Target, a PAS domain-containing protein from Pseudomonadota: FNANPAPAVICRLSDLRYIKVNQGFLEMTGYNRDQVIGKSVYELDVLEQAERKDLAIQRLGEGATIPQMQAELRLPEGGSKLVIVAGQPLDMNEEDCMLFSFTDLEPRRQAEIALRQSEERFAKSFRLTPVPTLVCSSDNRQVV

Starting minibinder, 63 residues: SDKEALEAELAVWKEKAREVRIRFLAAYLAGASEEERRRFAREMDGHARTIRILRNMIKEEEQ

Backbone model:
Amino acid sequence: FNANPAPAVICRLSDLRYIKVNQGFLEMTGYNRDQVIGKSVYELDVLEQAERKDLAIQRLGEGATIPQMQAELRLPEGGSKLVIVAGQPLDMNEEDCMLFSFTDLEPRRQAEIALRQSEERFAKSFRLTPVPTLVCSSDNRQVV
Amino acid sequence: SDKEALEAELAVWKEKAREVRIRFLAAYLAGASEEERRRFAREMDGHARTIRILRNMIKEEEQ
């Protein structure tokens, strides 16, 4: 496995408009470049549903580092993707900008859901099986 | 110098842009209407243009 470049977008702080996006972000989200460039943070809010949105917005206003936090990133065809988002201020062509970077957590979330559903299906199958079941008196987590 | 005066003016406009950005973001968190958001966007767009113009003038002074 070779990692793609970390998904990222850059917004200019003076107008909060996205001026750069990398291929990693486009591949992670399904957006086309023209759906991102020129849009503002309020038109494509990468901090939407962020677990500490008040802090993230305060840091964006100050042009200061935004610490890592979970968020739900809206997708172009609907739905959302669980991510970790972070922000780093940078100077680009002598313009004050914010680099937003992302880690895709959706594969981890889906794997955890699938594992839990598999465990629940197993537990239900065991309970419905017409076989004698020995009931233990100890306080353990075994299903009867 | 002309360059120093332009850099001082650029710093003033960067601070104006920062102040508007903070006010907009506070309003955005509070659920600002689409009309209010567009009003802020126009103001911020104007600040961004002014800043770009000043930077270009400073580049010309460096040549």
């Amino acid at each position: 496995f070779n990692a793609n470049p970390a998904p990222a977008v850059i917004c200019r702080l003076s107008d909060l408009r996205y001026i750069k996006v990398n291929q990693g972000f486009l591949e992670m989200t399904g957006y086309n470049r023209d759906q991102v460039i020129g849009k503002s943070v309020y038109e494509l809010d990468v901090l939407e549903q962020a677990e500490r949105k008040d802090l993230a917005i305060q840091r964006l206003g100050e042009g200061a580092t935004i610490p890592q936090m979970q968020a739900e990133l809206r997708l172009p065809e609907g739905g959302s993707k669980l991510v970790i988002v972070a922000g780093q201020p940078l100077d680009m062509n002598e313009e004050d900008c914010m680099l937003f970077s992302f880690t895709d957590l959706e594969p981890r979330r889906q794997a955890e859901i699938a594992l839990r559903q598999s465990e629940e299906r197993f537990a239900k199958s065991f309970r419905l099986t017409p076989v004698p079941t020995l009931v233990c008196s100890s306080d353990n987590r075994q299903v009867v | 110098s002309d360059k120093e005066a332009l850099e001082a003016e650029l710093a003033v406009w960067k601070e104006k842009a920062r102040e508007v950005r903070i006010r907009f973001l506070a309003a955005y968190l509070a659920g600002a209407s689409e009309e209010e958001r567009r009003r802020f966007a126009r103001e911020m767009d104007g600040h961004a243009r002014t800043i770009r113009i000043l930077r270009n003038m400073i580049k010309e002074e460096e040549q």

The binder sets two helices against the target. The site combines a hydrophobic patch (target L13, L16, Y42, I57 and L60) with polar borders, including target R12, S14, D15, R17 and the acidic run E94, E95 and D96. Both chains have a D45, so its owner is always stated. Every structure and outcome here is computed, and none has been confirmed by experiment.

Problem: Trial 1 makes the swap I22Q in helix 1 of the starting design. What happens?

Solution: Predicted binding is essentially unchanged. Isoleucine and glutamine both rest against target G61, which suggests that this contact does not require a hydrophobic side chain. The swap is not kept.

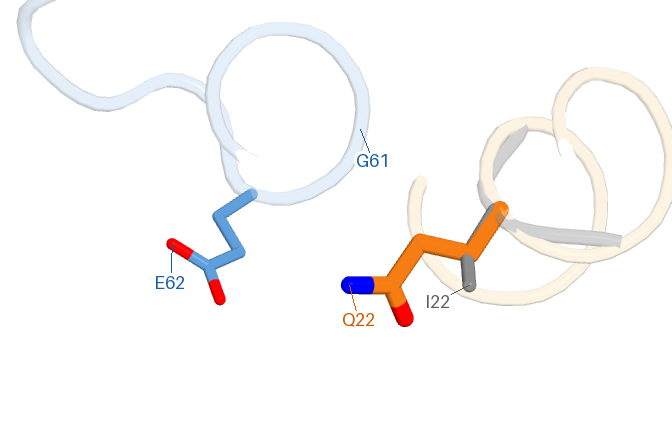
I22Q beside target G61 and E62, with the old side chain gray, the new one orange and target residues blue. These views use one predicted model apiece and draw its polar contacts as dashes; the text counts only contacts that most of the models share.

Problem: How does the starting design respond to D45E, in helix 2, in trial 2?

Solution: Predicted affinity decreases. The binder's D45 forms a salt bridge with target R17, despite lying near the like-charged target D15. Glutamate keeps the charge but finds no lasting contact, so its extra methylene probably misplaces the carboxylate. Aspartate stays.

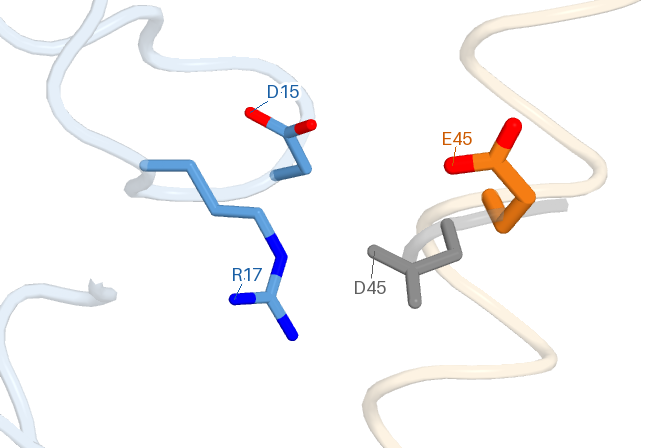
D45E with target D15 and R17.

Problem: Trial 3 puts R18P into helix 1. What is the effect?

Solution: Predicted binding is greatly reduced. Either residue only grazes target G61 and E62, but contacts vanish elsewhere: the salt bridges from binder K14 to target D96 and from binder D45 to target R17, and binder A48's contact with target D15. Proline lacks the amide hydrogen that helices rely on, and likely distorts this one. It is dropped.

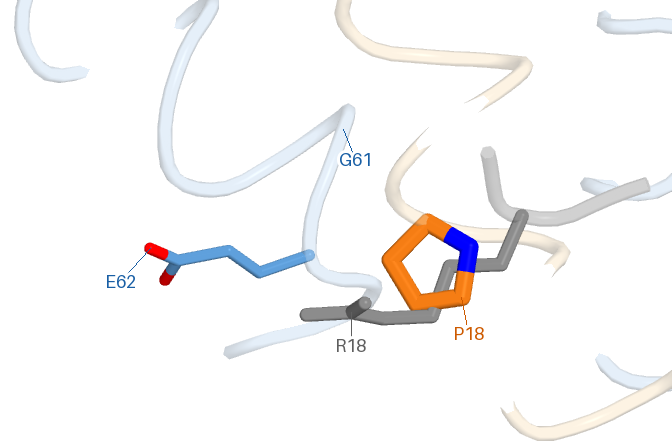
R18P near target G61 and E62.

Problem: What does D45I + A48T, both in helix 2, do in trial 4?

Solution: Predicted affinity hardly moves. Isoleucine gives up the salt bridge and only brushes target D15 and R17. Where alanine touched target S14 and D15, threonine touches R12 and D15 and hydrogen-bonds to S14. A gain may offset a loss, but the pair cannot establish that. Neither is kept.

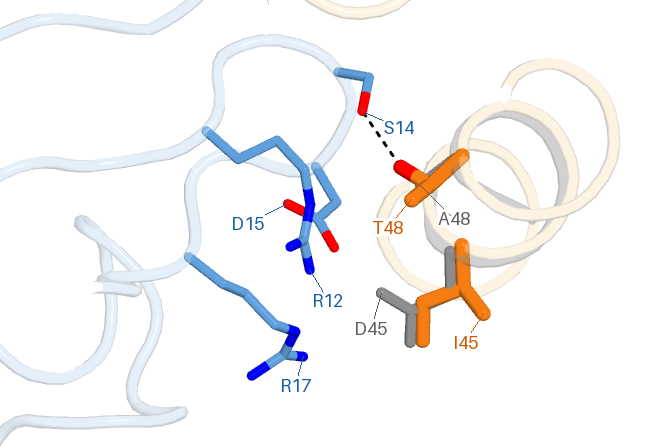
D45I + A48T with target R12, S14, D15 and R17.

Problem: Trial 5 changes both helices with Y28F + D45W. How does it fare?

Solution: Predicted affinity decreases sharply. Phenylalanine still lies against target Y42 and D45, but lacks the hydroxyl that bonded to that aspartate. Tryptophan loses the bridge to target R17 and settles on no partner. Binder K59 gains a salt bridge with target E94, while binder A48 and R55 lose touch with target D15 and E95, respectively. Either swap could be responsible, and both are discarded.

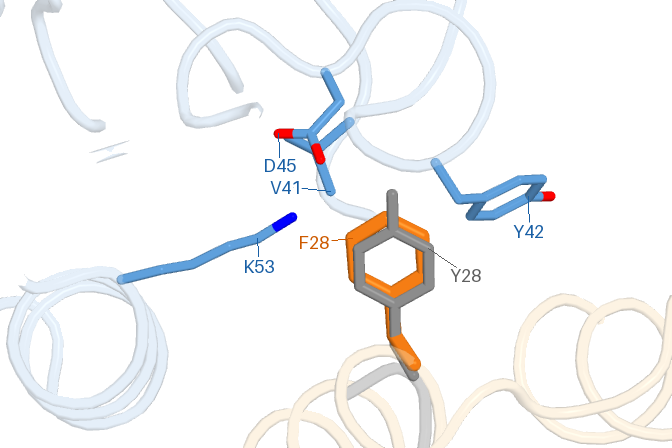
Y28F with target V41, Y42, D45 and K53.

Problem: What follows from R21L + A41S, one swap in each helix, in trial 6?

Solution: Predicted binding falls steeply, and the binder cannot be placed reliably. In the starting design, binder R21 hydrogen-bonds to the backbone of target L13, L60 and G61 and lies along L13, L16 and G61, while binder A41 touches target Y42. Leucine's side chain cannot donate hydrogen bonds, a plausible cause, though serine may contribute. Neither is retained.

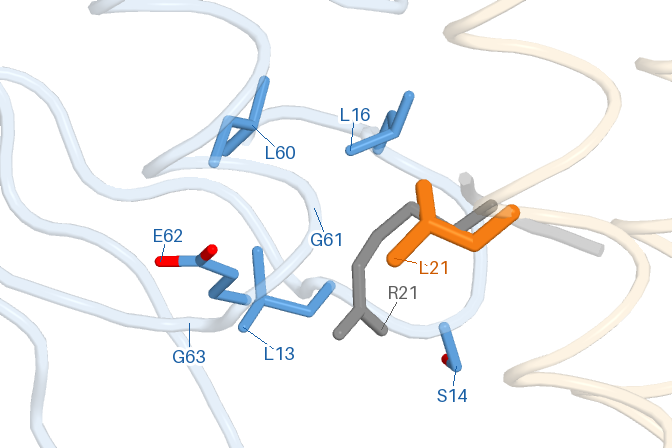
R21L with target L13, L16, L60 and G61.

Problem: Trial 7 tests F24Y + A41K, in helices 1 and 2. What results?

Solution: There is a large decrease in predicted affinity. Tyrosine preserves phenylalanine's contacts with target L16 and Y42 and adds a backbone hydrogen bond with Y42. Lysine, however, trades alanine's contact with Y42 for a position near the positive target R17. The bridge from binder D45 to R17 disappears, as does binder A48's contact with target D15. Repulsion is a reasonable but unproven explanation. The pair is dropped.

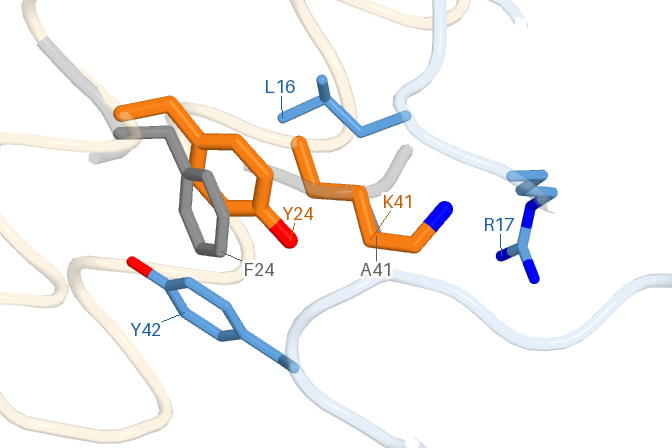
F24Y + A41K with target L16, R17 and Y42.

Problem: In trial 8, what comes of L29K in helix 1?

Solution: Predicted binding stays about level. Leucine lies against target K53 and I57, whereas lysine forms a salt bridge with target D54. One kind of contact seems to substitute for the other, and leucine remains.

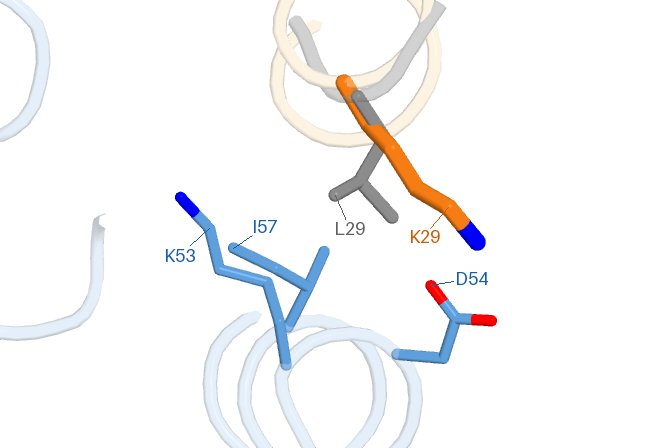
L29K with target K53, D54 and I57.

Problem: Trial 9 alters neighboring rings on helix 1 with F24W + Y28F. What is the outcome?

Solution: Predicted binding is much reduced. Tryptophan keeps target L16 and Y42 and also reaches V41, while phenylalanine again forfeits the hydrogen bond to target D45. That loss, shared with trial 5, may matter, but so may the bulkier ring at 24. Neither swap survives.

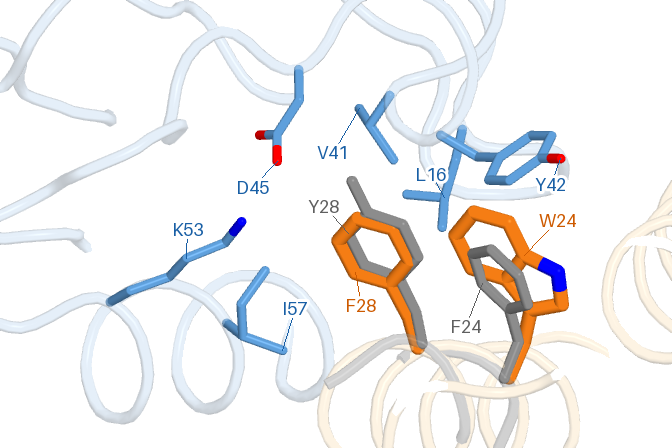
F24W + Y28F with target L16, V41, Y42 and D45.

Problem: How does R21A + R55K, replacing an arginine in each helix, perform in trial 10?

Solution: Predicted affinity decreases greatly, with no trustworthy binding arrangement. Alanine cannot supply binder R21's hydrogen bonds to the target backbone. Binder R55 had rested against target E94 and E95, and lysine's effect there cannot be separated out. The starting design is still the best design so far.

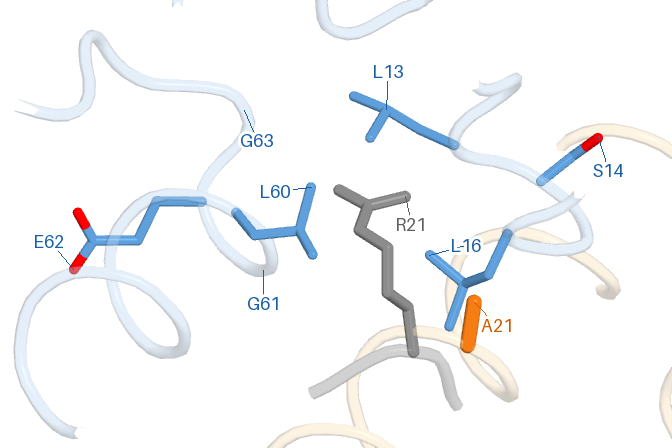
R21A with target L13, L16, L60 and G61.

Problem: Trial 11 makes the swap A48S in helix 2. What does it do?

Solution: Predicted binding is improved. Serine keeps alanine's contacts with target S14 and D15 and adds hydrogen bonds to R12, S14 and D15. A small hydroxyl appears to suit this polar spot, as threonine's bond to S14 also suggested. Although the bridge from binder K14 to target D96 is lost, A48S is carried forward in the best design so far.

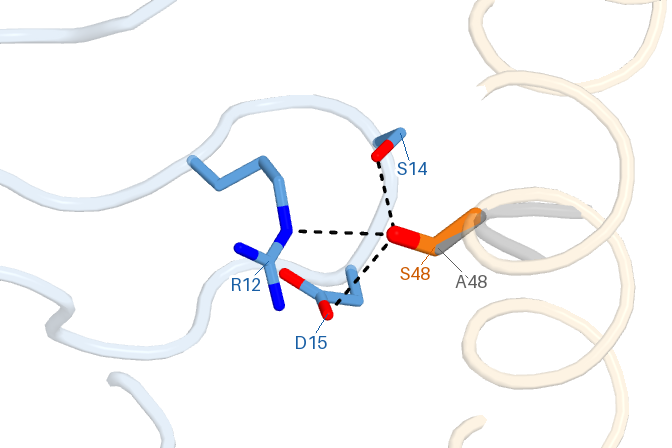
A48S with target R12, S14 and D15.

Problem: With A48S in place, what does R18K in helix 1 change in trial 12?

Solution: Predicted affinity is about the same. Lysine settles against target E62, which arginine only skimmed along with G61. This tolerance fits the idea that proline's problem lay in the backbone. Arginine stays.

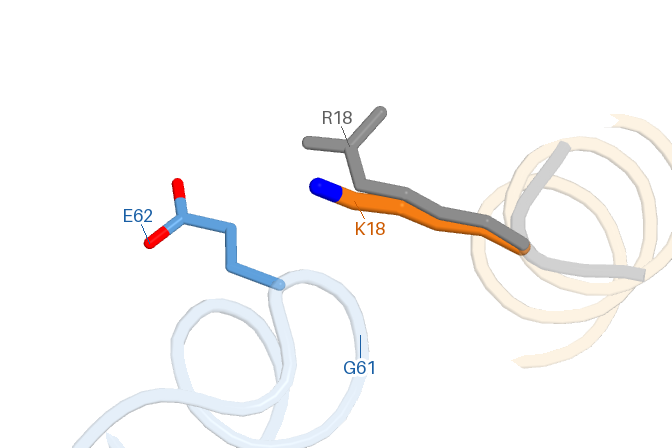
R18K near target G61 and E62.

Problem: Trial 13 makes the same exchange one turn along helix 1, R21K. What happens?

Solution: Predicted affinity decreases steeply. Lysine still touches target L16 and G61 and bonds to G61's backbone, but loses the bonds to L13 and L60. Binder A17 and I22 leave target S14 and G61, respectively, while binder Y28 gains contacts with target K53 and I57, including a hydrogen bond to K53. Charge alone seems insufficient: arginine's broad guanidinium group can span backbone oxygens that lysine's amine cannot. The swap is rejected.

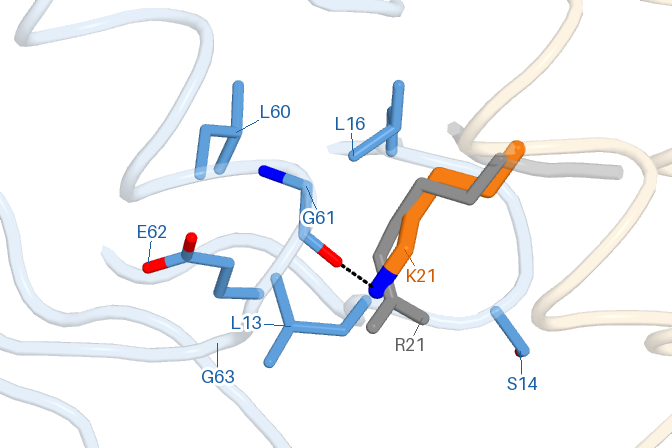
R21K with target L13, L16, L60 and G61.

Problem: What is the effect of F24Y + M44F, in helices 1 and 2, in trial 14?

Solution: Predicted binding is greatly reduced, and the binder's position becomes uncertain. Binder F24 had met target L16 and Y42, and binder M44 target D15 and L16. Bulkier, stiffer groups might crowd L16, but no dependable contacts remain to test that idea. Both swaps are dropped.

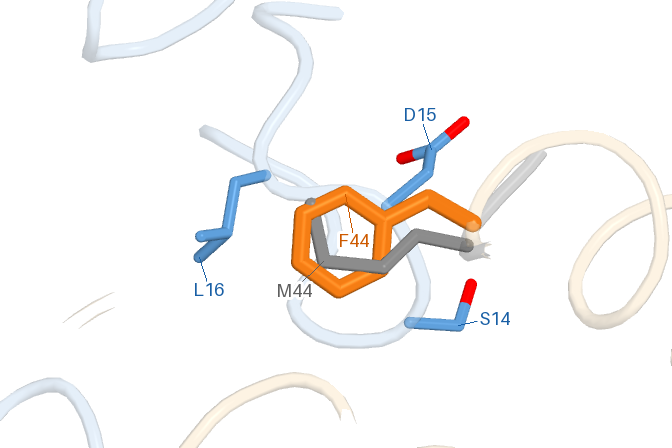
M44F with target S14, D15 and L16.

Problem: Trial 15 combines I22F + L29I on helix 1. How does it compare?

Solution: A large drop in predicted affinity follows. Phenylalanine leaves target G61 for L13, G63 and P89, and isoleucine keeps target I57 but loses K53. Binder R21 loses its bond to the backbone of target L60, and binder A17 and R55 part from target S14 and E94, respectively. The binder seems to be reseated less favorably, though neither swap can be singled out. Neither is kept.

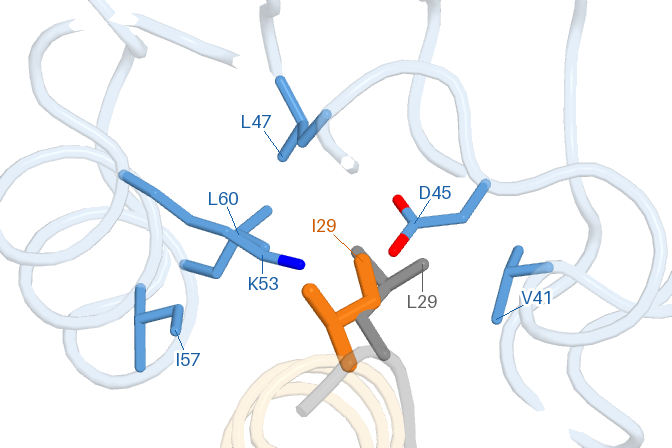
L29I with target K53, I57 and L60, the old binder overlaid on the new pose.

Problem: In trial 16, what does R21K + R55K do across the two helices?

Solution: Predicted binding is far weaker, and no reliable complex emerges. In the best design so far, binder R55 touches target E94 and forms a salt bridge with E95. Since R21K alone caused a large decrease, this reveals little about lysine at 55. The pair is discarded.

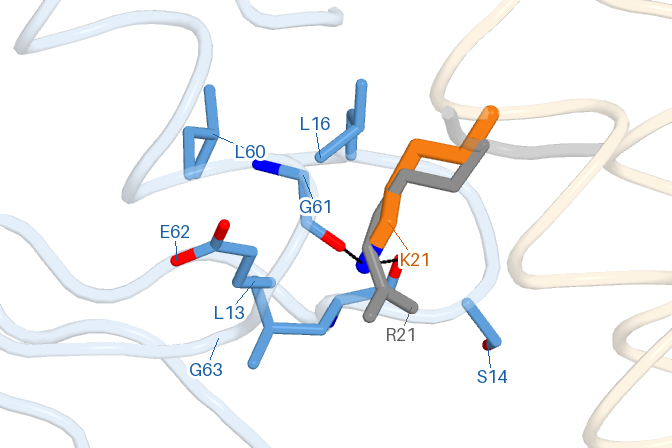
R21K with target L13, L16, L60 and G61.

Problem: Trial 17 applies R37I + R55L to helix 2. What results?

Solution: Predicted affinity increases. Isoleucine maintains arginine's contact with target Y42. Leucine still lies against target E94 and E95, without the salt bridge, and binder K14 gains a hydrogen bond to E94's backbone. Compact hydrophobic groups may cover the ring and the glutamates' carbon chains more economically than flexible arginines, but the credit belongs to the pair. Both join A48S in the best design so far.

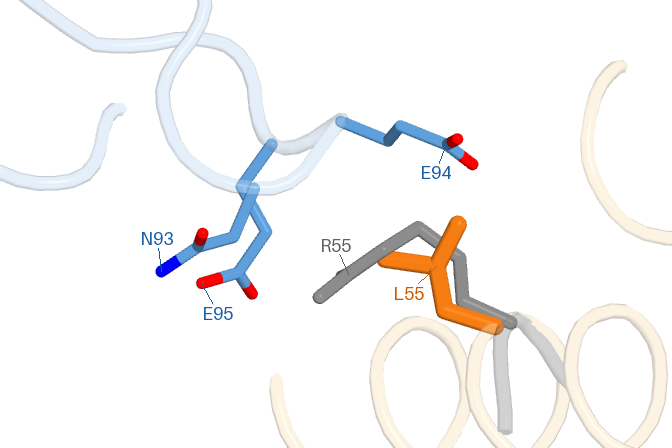
R55L with target N93, E94 and E95.

Problem: What does R21E + L29F, on helix 1, do to that design in trial 18?

Solution: Predicted binding is heavily reduced. The binder sits differently, and neither new residue holds a consistent contact. Glutamate cannot donate arginine's hydrogen bonds and would likely repel the target's backbone oxygens. Leucine's contacts, now with target K53 and D54, are also lost, so phenylalanine may share responsibility. Neither is adopted.

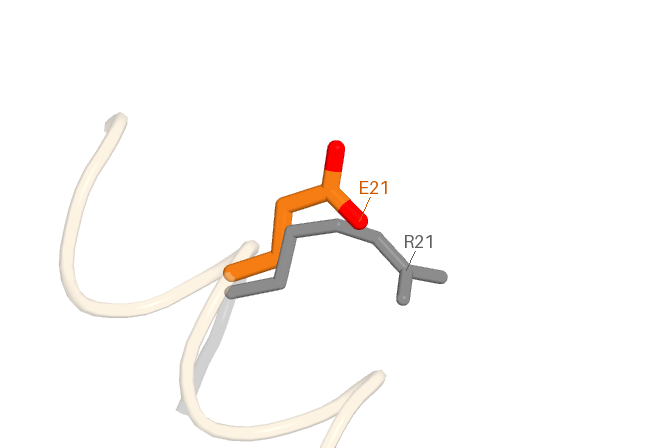
R21E, with the old binder overlaid on the new pose and no target residue near enough to draw.

The best design overall carries R37I + A48S + R55L: SDKEALEAELAVWKEKAREVRIRFLAAYLAGASEEEIRRFAREMDGHSRTIRILLNMIKEEEQ

Its predicted binding is greatly improved over the start, and its interface is modelled with confidence. Binder K14 again forms its salt bridge with target D96.

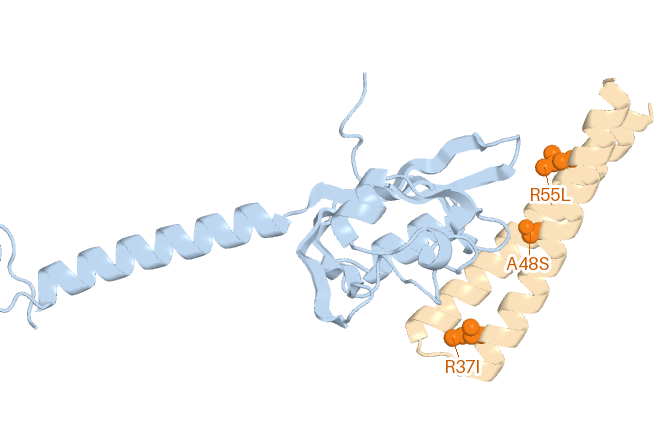
The final complex, with the target pale blue, the binder pale orange and the changed side chains as orange spheres.

For this target, the predictions favor arginine at binder position 21, bonding to the backbone of target L13, L60 and G61. Around it they favor hydrophobic F24, L25 and M44 over target L16, a small A41 against target Y42, and Y28 with its hydroxyl toward target D45, although these were never varied alone. At the borders they favor serine at 48 beside target S14 and D15, aspartate over glutamate at 45 facing target R17, and hydrophobic I37 and L55 together. Lysine at 18 or 29 and glutamine at 22 are tolerated. The predictions argue against replacing R21, even with lysine, and against proline at 18, and, less certainly, against larger groups at 22, 24, 41 or 44 and the loss of Y28's hydroxyl.